# Tuning an antibody Fv against ribosomal protein bL25

The target, a bacterial large ribosomal subunit protein bL25 (L25 domain-containing protein): MAIELVAEPRAELGKEQAKKLRADNRLPGNVYGPGLPESRAISFNLHETEKTIKDHGRDAEYELVLEGQKYPVRIQDIELEPIYKDFLHIDLLVKGNG

The starting Fv, with its heavy (HC) and light (LC) chains each numbered sequentially: VH: QVQLVQSGAEVKKPGSSVKVSCKASGGSISKGPVSWVRQAPGQGLEWMGWIYASDGDTNYAQKFQGRVIITADESSNTAYMELNSLKSEDTAVYYCAKDSPDQYFDYVYVTTIALAIWGQGTMVTVSS VL: DIVLTQTPLSLPVSLGDQASISCRSSQSLLGSNGKNRLHWYLQKPGQSPKLLIYKATNRYSGVPDRFSGSGSGTDFTLKISRVEAEDLGVYFCSQTDLGGRSTFGAGTKLELK

Backbone model:
């Protein structure tokens, strides 16, 4: 059973918008890969997503839920705050079938 | 301290295949992807592809699509790169490489897109 | 694919010189996290490449502070403030795109005059 990461699209980008998102308990992110025409800016519930990923690790079987669609994904990168290791941003890649 | 140890040098004829192994020690082959990069003599580095050992997912550079097969065996902690239909232009040192584990998470979570850990390289010579 | 163009291809120096190596990308490497997906490696003769700088500006563990990376978007620079003998070799820039695919620059050979 894949672990769900639930996201919403976001239109506002940039460093200041990312800070506002995190202040509002949203984790900014990005997703790319098969089934997507281009990379998509997205956001997640910050604390919920941090807990999920810390509990299961980078290499767990994740599924992105976005706009009613489900995509098998892997975690490509997570930007961490350098001192306390809080999540600042997450990059997801939709899995290819080889 | 993850280390990657590769199989020994090989001499091959054109049209044949080669399969290079990359064994991890001091850490799991299944944490993050294993990438393969080659370097022809006197030339630069060329990314070939990667595999995630945990689910077999692969991604190949367009140049090698159809000729390269990257596999992994979690039980032996070893990744493999097979290159088919060899040509003289495939003469190169073949490297496996991995990203660096994140020390804060003690191997539960690894977040880097840069290749910090490299095998010693495997020379493959293709000559008639 | 994203093309990385390094200049110069050969950089003769004397020990103690400052050295500067350029890497230009065909597409912006700036991610939505405000970080650039551009890395620098050094390959000494007879050795595997070693990571020096990741995400344009971050020195990897154990890398001396005479190495610094800078730049954003499409233009990046690696600087060595005082070249030492152990710094000689070939420097490569590299990028990883959003799909996890990587490319390398052609390399810059740092060598003695």
């Amino acid at each position: 059973m894949a672990i769900e990461l639930v996201a919403e699209p976001r239109a506002e980008l940039g460093k200041e918008q990312a800070k506002k998102l995190r202040a509002d308990n949203r984790l900014p992110g990005n997703v790319y890969g098969p089934g997507l025409p281009e990379s998509r800016a997205i956001s997640f519930n910050l604390h919920e997503t941090e807990k999920t990923i810390k509990d299961h690790g980078r290499d767990a079987e994740y599924e992105l839920v976005l706009e009613g669609q489900k995509y098998p994904v892997r975690i490509q990168d997570i930007e961490l705050e350098p001192i306390y290791k809080d999540f600042l941003h997450i990059d997801l890649l939709v899995k290819g079938n080889g | 301290q993850v280390q990657l140890v590769q199989s020994g040098a090989e001499v091959k004829k054109p049209g044949s295949s080669v399969k290079v192994s990359c064994k991890a020690s001091g850490g799991s082959i299944s944490k993050g992807p294993v990438s393969w990069v080659r370097q022809a003599p006197g030339q630069g580095l060329e990314w070939m592809g990667w595999i995630y050992a945990s689910d077999g997912d692969t991604n190949y550079a367009q140049k090698f699509q159809g000729r390269v097969i990257i596999t992994a065996d979690e039980s032996s902690n070893t990744a493999y790169m097979e290159l088919n239909s060899l040509k003289s232009e495939d003469t190169a040192v073949y490297y496996c490489a991995k990203d660096s584990p994140d020390q804060y998470f003690d191997y539960v979570y690894v977040t880097t897109i840069a290749l910090a850990i490299w095998g010693q390289g495997t020379m493959v010579t293709v000559s008639s | 694919d994203i093309v990385l163009t390094q200049t110069p291809l050969s950089l003769p120096v004397s020990l103690g010189d400052q050295a500067s190596i350029s890497c230009r990308s065909s597409q912006s490497l700036l991610g939505s996290n405000g970080k650039n997906r551009l890395h620098w490696y050094l390959q000494k003769p007879g050795q595997s490449p070693k990571l020096l700088i990741y995400k344009a500006t971050n020195r990897y563990s154990g890398v001396p502070d005479r190495f610094s990376g800078s730049g954003s978007g499409t233009d990046f620079t690696l600087k060595i403030s005082r070249v030492e003998a152990e710094d000689l070799g070939v420097y490569f820039c590299s990028q990883t795109d959003l799909g996890g695919r990587s490319t390398f620059g052609a390399g810059t050979k740092l060598e003695l005059k």

Nothing here was measured in an experiment; all structures and binding effects are computational predictions.

## 1. HC W50->V + HC D57->Y + HC Y109->I

This variant ranked worse than the starting design and was dropped. Originally, HC D57 formed a salt bridge with target R74, HC Y109 lay against target R58, and HC W50 grazed target L93. The variant could not be placed reliably, so the missing negative charge beside target R74 was only one possible cause.

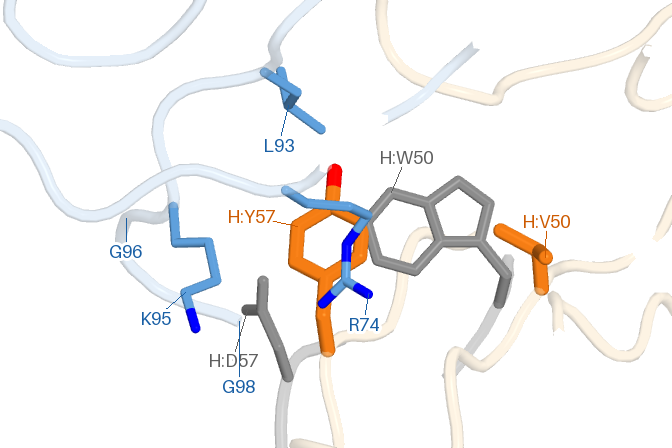
HC D57->Y + HC W50->V near target R74, L93 and K95, with old side chains gray, new ones orange and target residues blue. Throughout, dashed lines are the polar contacts of just the one model drawn; the discussion ignores those that don't recur across predictions.

## 2. HC Y107->K

This CDR-H3 mutation was predicted to strengthen binding, and the variant became the current lead. The tyrosine had no stable partner. Lysine hydrogen-bonded to the backbone of target D55, rested against target G57 and paired backbone to backbone with target R58. Its long, amine-tipped side chain probably suited the carbonyls exposed at this helix end. Nearby, HC Y109 gained hydrogen bonds to target R58 and D59, although HC D99 lost its salt bridge to target R58.

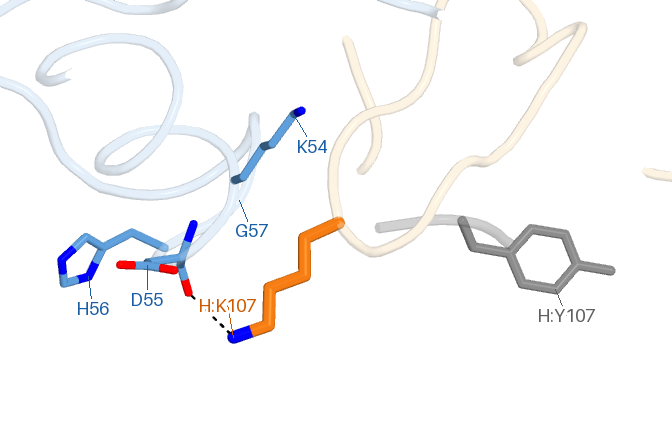
HC Y107->K beside target K54, D55, H56 and G57, with the old binder overlaid on the new pose.

## 3. HC D106->F + LC L98->P

The pair ranked better, and both mutations were carried forward. HC D106 had made no lasting contact, whereas phenylalanine packed against target K54. In CDR-L3, proline kept leucine's contact with target Y32, added target S39 and made a backbone hydrogen bond to target Q76, which HC I113 and LC R37 now engaged too. Either mutation, or both, could have supplied the gain.

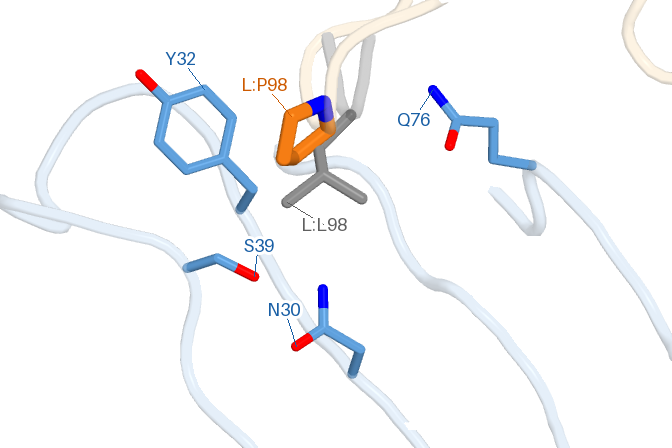
LC L98->P among target N30, Y32, S39 and Q76.

## 4. HC F105->Y + LC R37->E + LC P98->T

Predicted binding weakened sharply. In the current lead, HC F105 lay against target K54 and K85, LC P98 met target Y32 and S39, and LC R37 bonded to target Q76 and D91. No dependable pose emerged for the variant. Placing glutamate opposite the acidic target D91 could have turned a salt bridge into repulsion, though that mutation was not tested alone.

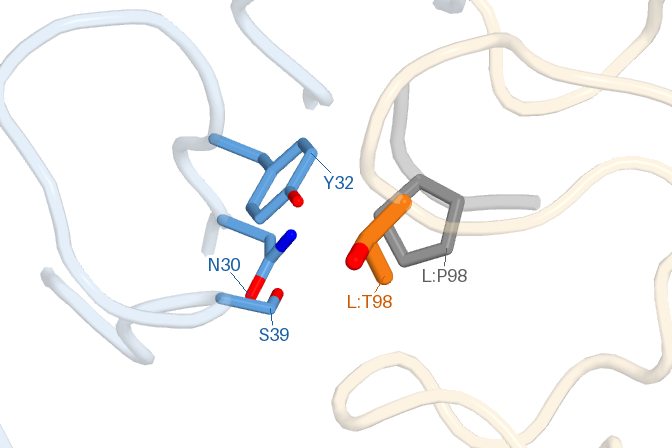
LC P98->T near target N30, Y32 and S39, with the variant overlaid on the earlier pose.

## 5. LC S32->G

The ranking was essentially unchanged, so the current lead stayed. This CDR-L1 serine had hydrogen-bonded to target H89, while glycine only brushed target N30 and H89. The bond therefore appeared dispensable, as surface hydrogen bonds often are when water can replace them.

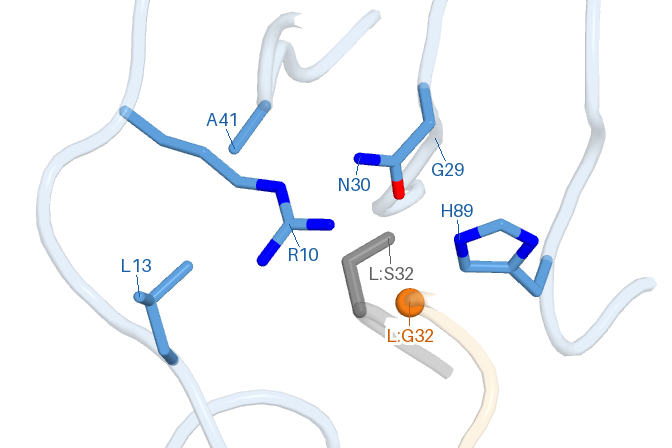
LC S32->G near target R10, N30 and H89.

## 6. HC Q103->L + LC S32->G

Together, these mutations ranked far worse. HC Q103 had hydrogen-bonded to target K85, but leucine found no steady partner, and HC F105 came away from target K54. LC G32 again gave up the bond to target H89. Since glycine alone had been neutral, suspicion fell on the leucine.

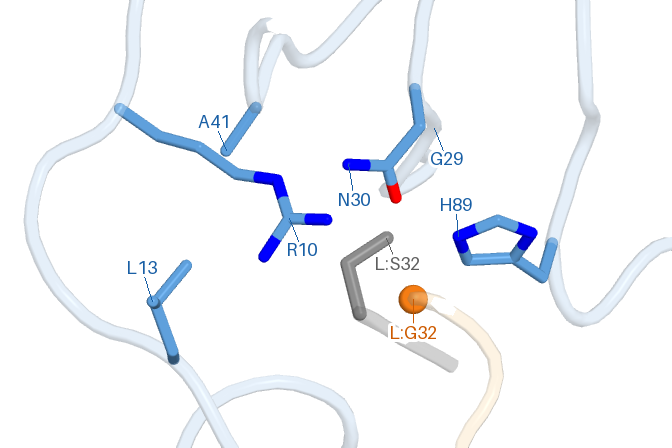
LC S32->G with target R10, L13, N30 and H89.

## 7. HC D57->N + LC G99->R

This combination was predicted to weaken binding greatly. In CDR-H2, asparagine preserved the hydrogen bond to the backbone of target G96 but, being neutral, lost the salt bridge to target R74. LC R99 merely skimmed target Y32, Q76 and L93, as glycine had, while HC I113 and LC R37 lost their hold on target Q76. Lost charge and added bulk were both plausible causes.

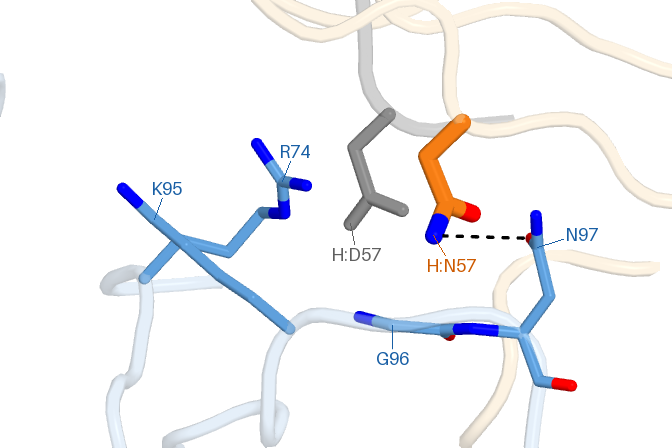
HC D57->N beside target R74, K95, G96 and N97.

## 8. HC Q103->Y + HC K107->Y

The double tyrosine variant ranked worse than the current lead. HC Y103 packed against target K85 in place of glutamine's hydrogen bond. HC Y107 kept the backbone pairing with target R58 and leaned on target D55 and G57, but lacked lysine's bond to the target D55 backbone. Aromatic packing seemed a poor exchange for polar contact in at least one position.

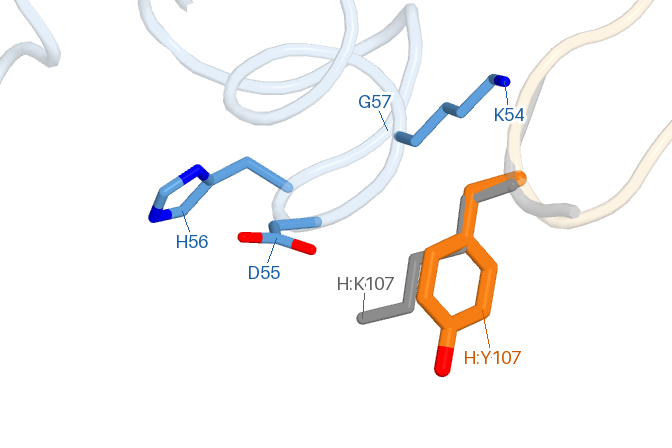
HC K107->Y next to target K54, D55, H56 and G57.

## 9. HC S54->F + HC D57->N

These CDR-H2 mutations ranked far worse. HC S54 had been in marginal contact with target R74, the salt-bridge partner of HC D57. Without a trustworthy pose, the new contacts were unknown. Neutralizing the aspartate was a suspect shared with variant 7, though phenylalanine might also have crowded the arginine.

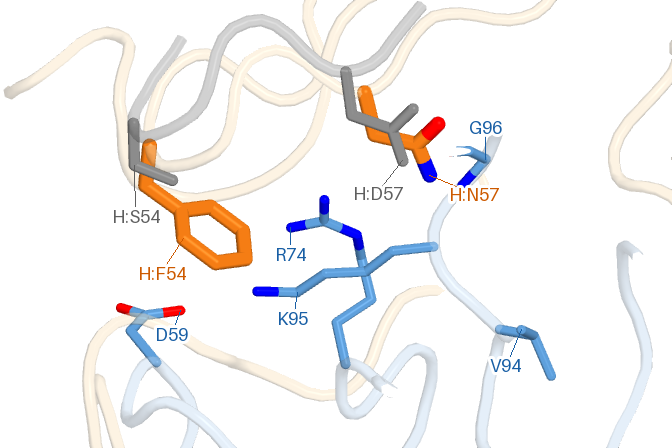
HC D57->N + HC S54->F near target D59, R74 and K95, with the variant overlaid on the earlier pose.

## 10. HC Q103->L

On its own, this mutation was predicted to weaken binding substantially, supporting the reading of variant 6. Leucine could not reproduce glutamine's hydrogen bond to target K85. Elsewhere, HC V108 left target F87, HC W50 left target L93, and LC R37 lost its bond to target Q76. The penalty may have reflected this wider loosening more than the local bond.

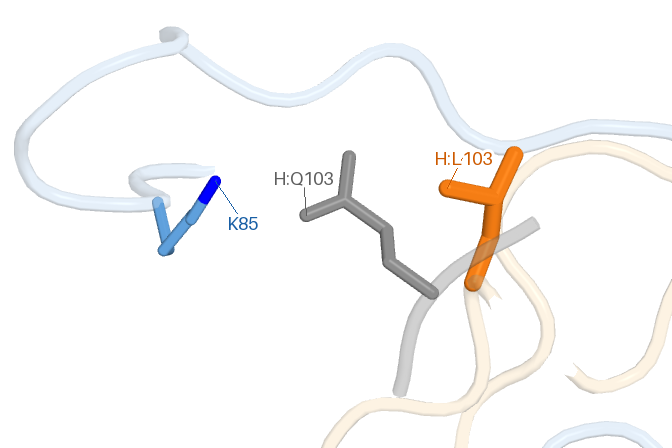
HC Q103->L beside target K85.

## 11. HC F106->M + HC Y109->H

The variant ranked far worse. Methionine did not maintain phenylalanine's packing against target K54. HC Y109 had both packed against and hydrogen-bonded to target R58 and D59, whereas the smaller histidine scarcely reached target R58. New contacts elsewhere, including a restored salt bridge from HC D99 to target R58, apparently did not compensate.

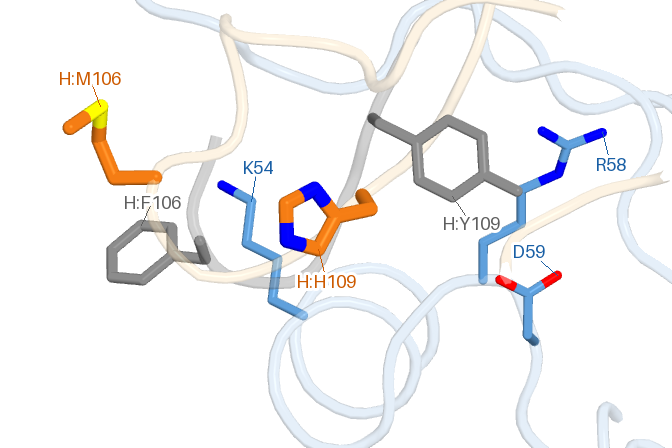
HC Y109->H + HC F106->M with target K54, R58 and D59.

## 12. HC D57->E + HC Y109->K

Much weaker binding was predicted for this pair. HC D57 had engaged target R74, K95 and G96, and HC Y109 had covered target R58 and D59; their replacements could not be positioned with confidence. Glutamate conserved the charge, so the likelier culprit was lysine, which removed an aromatic ring and brought a positive charge near target R58.

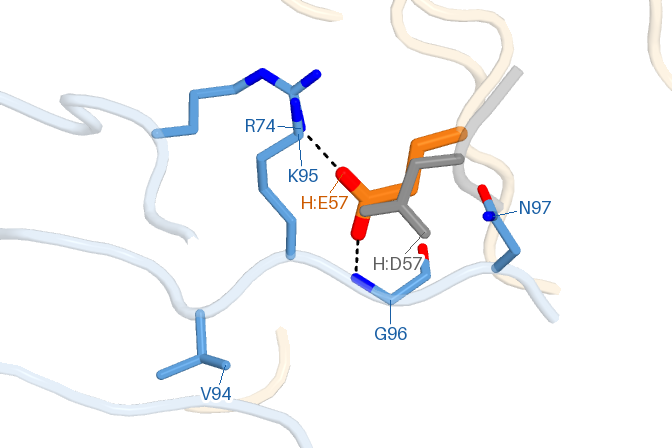
HC D57->E near target R74, K95, G96 and N97.

## 13. HC V110->R

This single CDR-H3 mutation ranked far worse. Valine had made a hydrophobic contact with target L80. The variant yielded no reliable pose, but a long, charged arginine was probably a poor match for a spot that held a compact, nonpolar side chain.

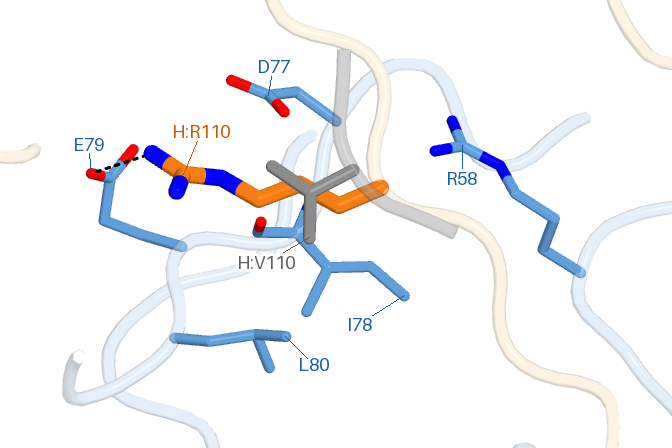
HC V110->R near target R58, I78 and L80.

## 14. HC D102->V + LC S32->G + LC N33->S

The trio ranked better and became the current lead. Neither aspartate nor valine at HC 102 held a steady target contact. LC G32 lost the hydrogen bond to target H89, while LC S33 packed against that histidine as asparagine had. HC V110 gained contact with target I78, and HC Q103 lost its bond to target K85, suggesting that bond was not essential. The contacts did not clearly explain the gain.

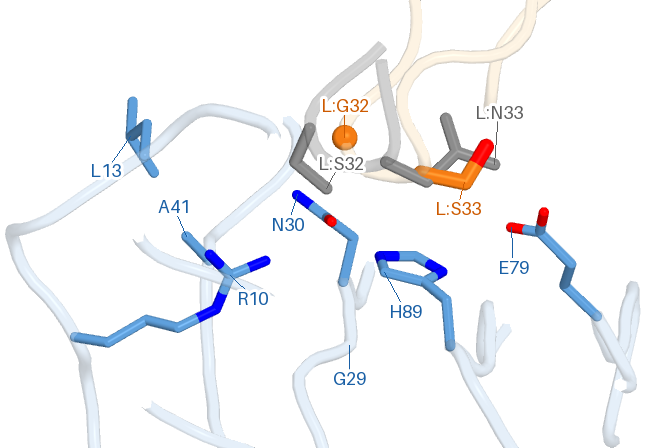
LC S32->G + LC N33->S near target R10, N30, E79 and H89.

## 15. HC V110->I

Predicted binding hardly moved, and valine was retained. Isoleucine sat against target I78 and L80 just as valine did, so this hydrophobic patch seemed to tolerate an extra carbon. Gains elsewhere, such as a salt bridge from LC K55 to target E79, may have offset HC V108 parting from target K54 and F87.

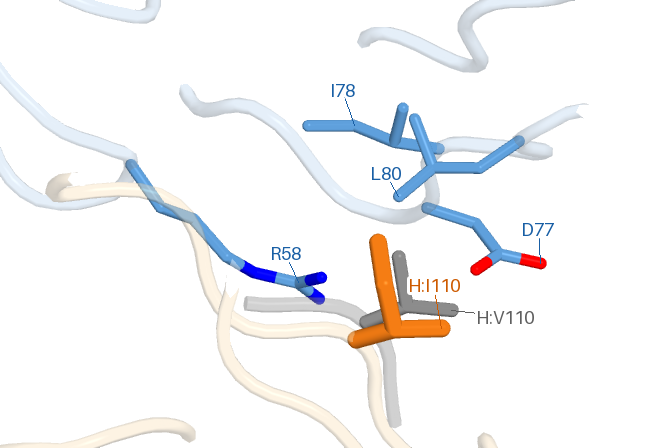
HC V110->I with target R58, D77, I78 and L80.

## 16. HC G56->Y + HC K107->Y + HC V110->F

With these aromatic mutations, the design ranked far worse, and its pose shifted. HC Y56 lost glycine's backbone hydrogen bond to target N97. HC Y107 lay against target K54, abandoning lysine's contacts with target D55, G57 and R58. HC F110 met target R58 instead of target I78 and L80. The rings may have been too bulky for the earlier arrangement.

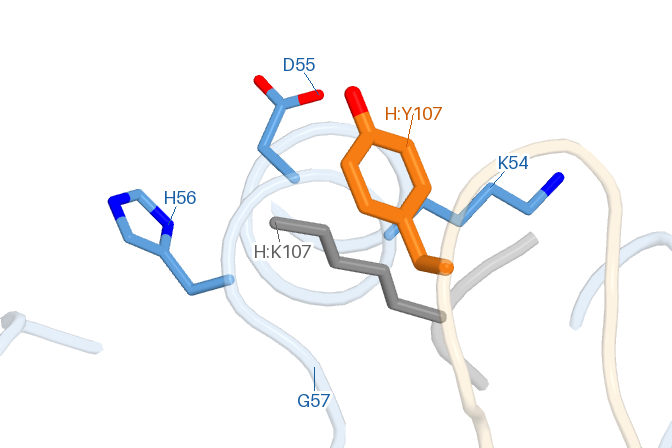
HC K107->Y alongside target K54, D55, H56 and G57.

## 17. HC D55->V + HC Q103->I + LC K35->R

This set was predicted to weaken binding by a wide margin. HC V55 still touched target R74 and K95 but lost aspartate's salt bridges to them, and the bridge from HC D57 to target R74 vanished too. HC I103 packed against target K85, which glutamine had only grazed, and LC R35 preserved the salt bridge to target E79. Losing the CDR-H2 charge pairing was the most plausible explanation.

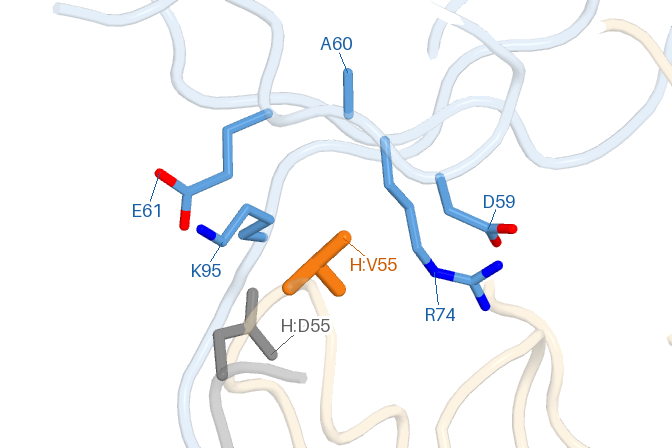
HC D55->V near target D59, R74 and K95, with the old binder overlaid on the new pose.

## 18. HC D57->E + LC P98->A

The variant ranked about level with the current lead and was not adopted. Glutamate retained the salt bridge to target R74 and the hydrogen bond to the target G96 backbone. Alanine matched proline's contact with target Y32 and its backbone bond to target Q76. At HC 57, charge appeared to matter more than length.

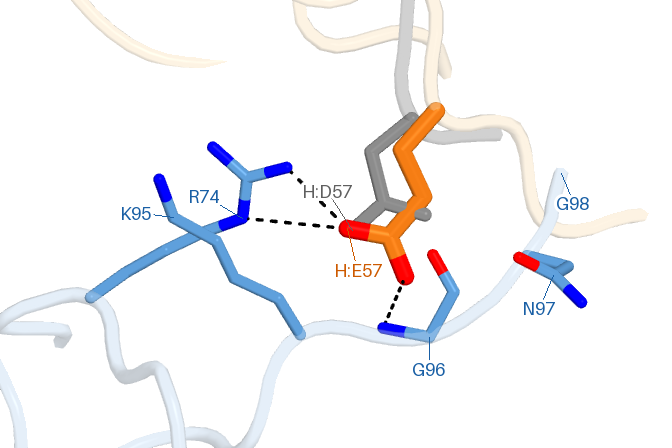
HC D57->E among target R74, K95, G96 and N97.

## What this target wants from a binder

The best design was variant 14, which ranked far better than the start. It carried HC D102->V + HC D106->F + HC Y107->K + LC S32->G + LC N33->S + LC L98->P.

Its sequence: VH: QVQLVQSGAEVKKPGSSVKVSCKASGGSISKGPVSWVRQAPGQGLEWMGWIYASDGDTNYAQKFQGRVIITADESSNTAYMELNSLKSEDTAVYYCAKDSPVQYFFKVYVTTIALAIWGQGTMVTVSS VL: DIVLTQTPLSLPVSLGDQASISCRSSQSLLGGSGKNRLHWYLQKPGQSPKLLIYKATNRYSGVPDRFSGSGSGTDFTLKISRVEAEDLGVYFCSQTDPGGRSTFGAGTKLELK

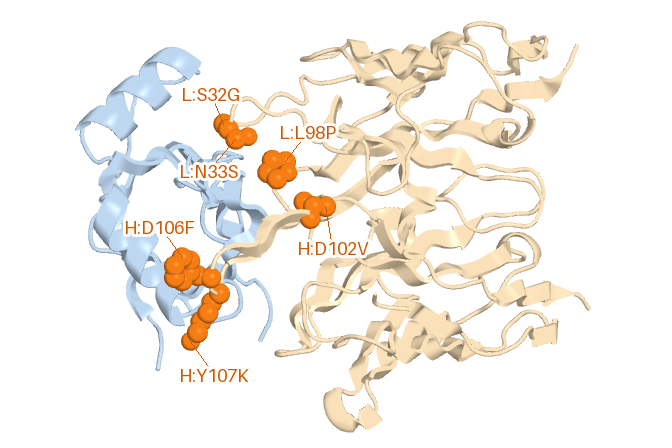
The final complex, with the target pale blue, the binder pale orange and side chains that differ from the start as orange spheres.

The predictions favored acidic side chains at HC 55 and HC 57, facing the basic patch of target R74 and K95. Glutamate was tolerated at HC 57 in one combination, while every variant that neutralized either position ranked lower, always alongside other mutations.

In CDR-H3, they favored lysine at HC 107 to reach the backbone at the target's helix end, the only gain traced to a single mutation. They also favored tyrosine at HC 109 against target R58 and D59, and valine or isoleucine at HC 110 against target I78 and L80. HC F105, HC V108 and HC I113 supplied further packing.

On the light chain, the modelled interface paired the basic LC K35, LC R37 and LC K55 with target E79, D91 and D77, respectively. Proline or alanine suited LC 98 beside target Y32, and LC 32 did not need a side chain.

The predictions argued most directly against leucine at HC 103 and arginine at HC 110. Combined mutations also cautioned against reversing the charge of LC R37, replacing HC Y109, or crowding CDR-H2 with extra aromatic rings.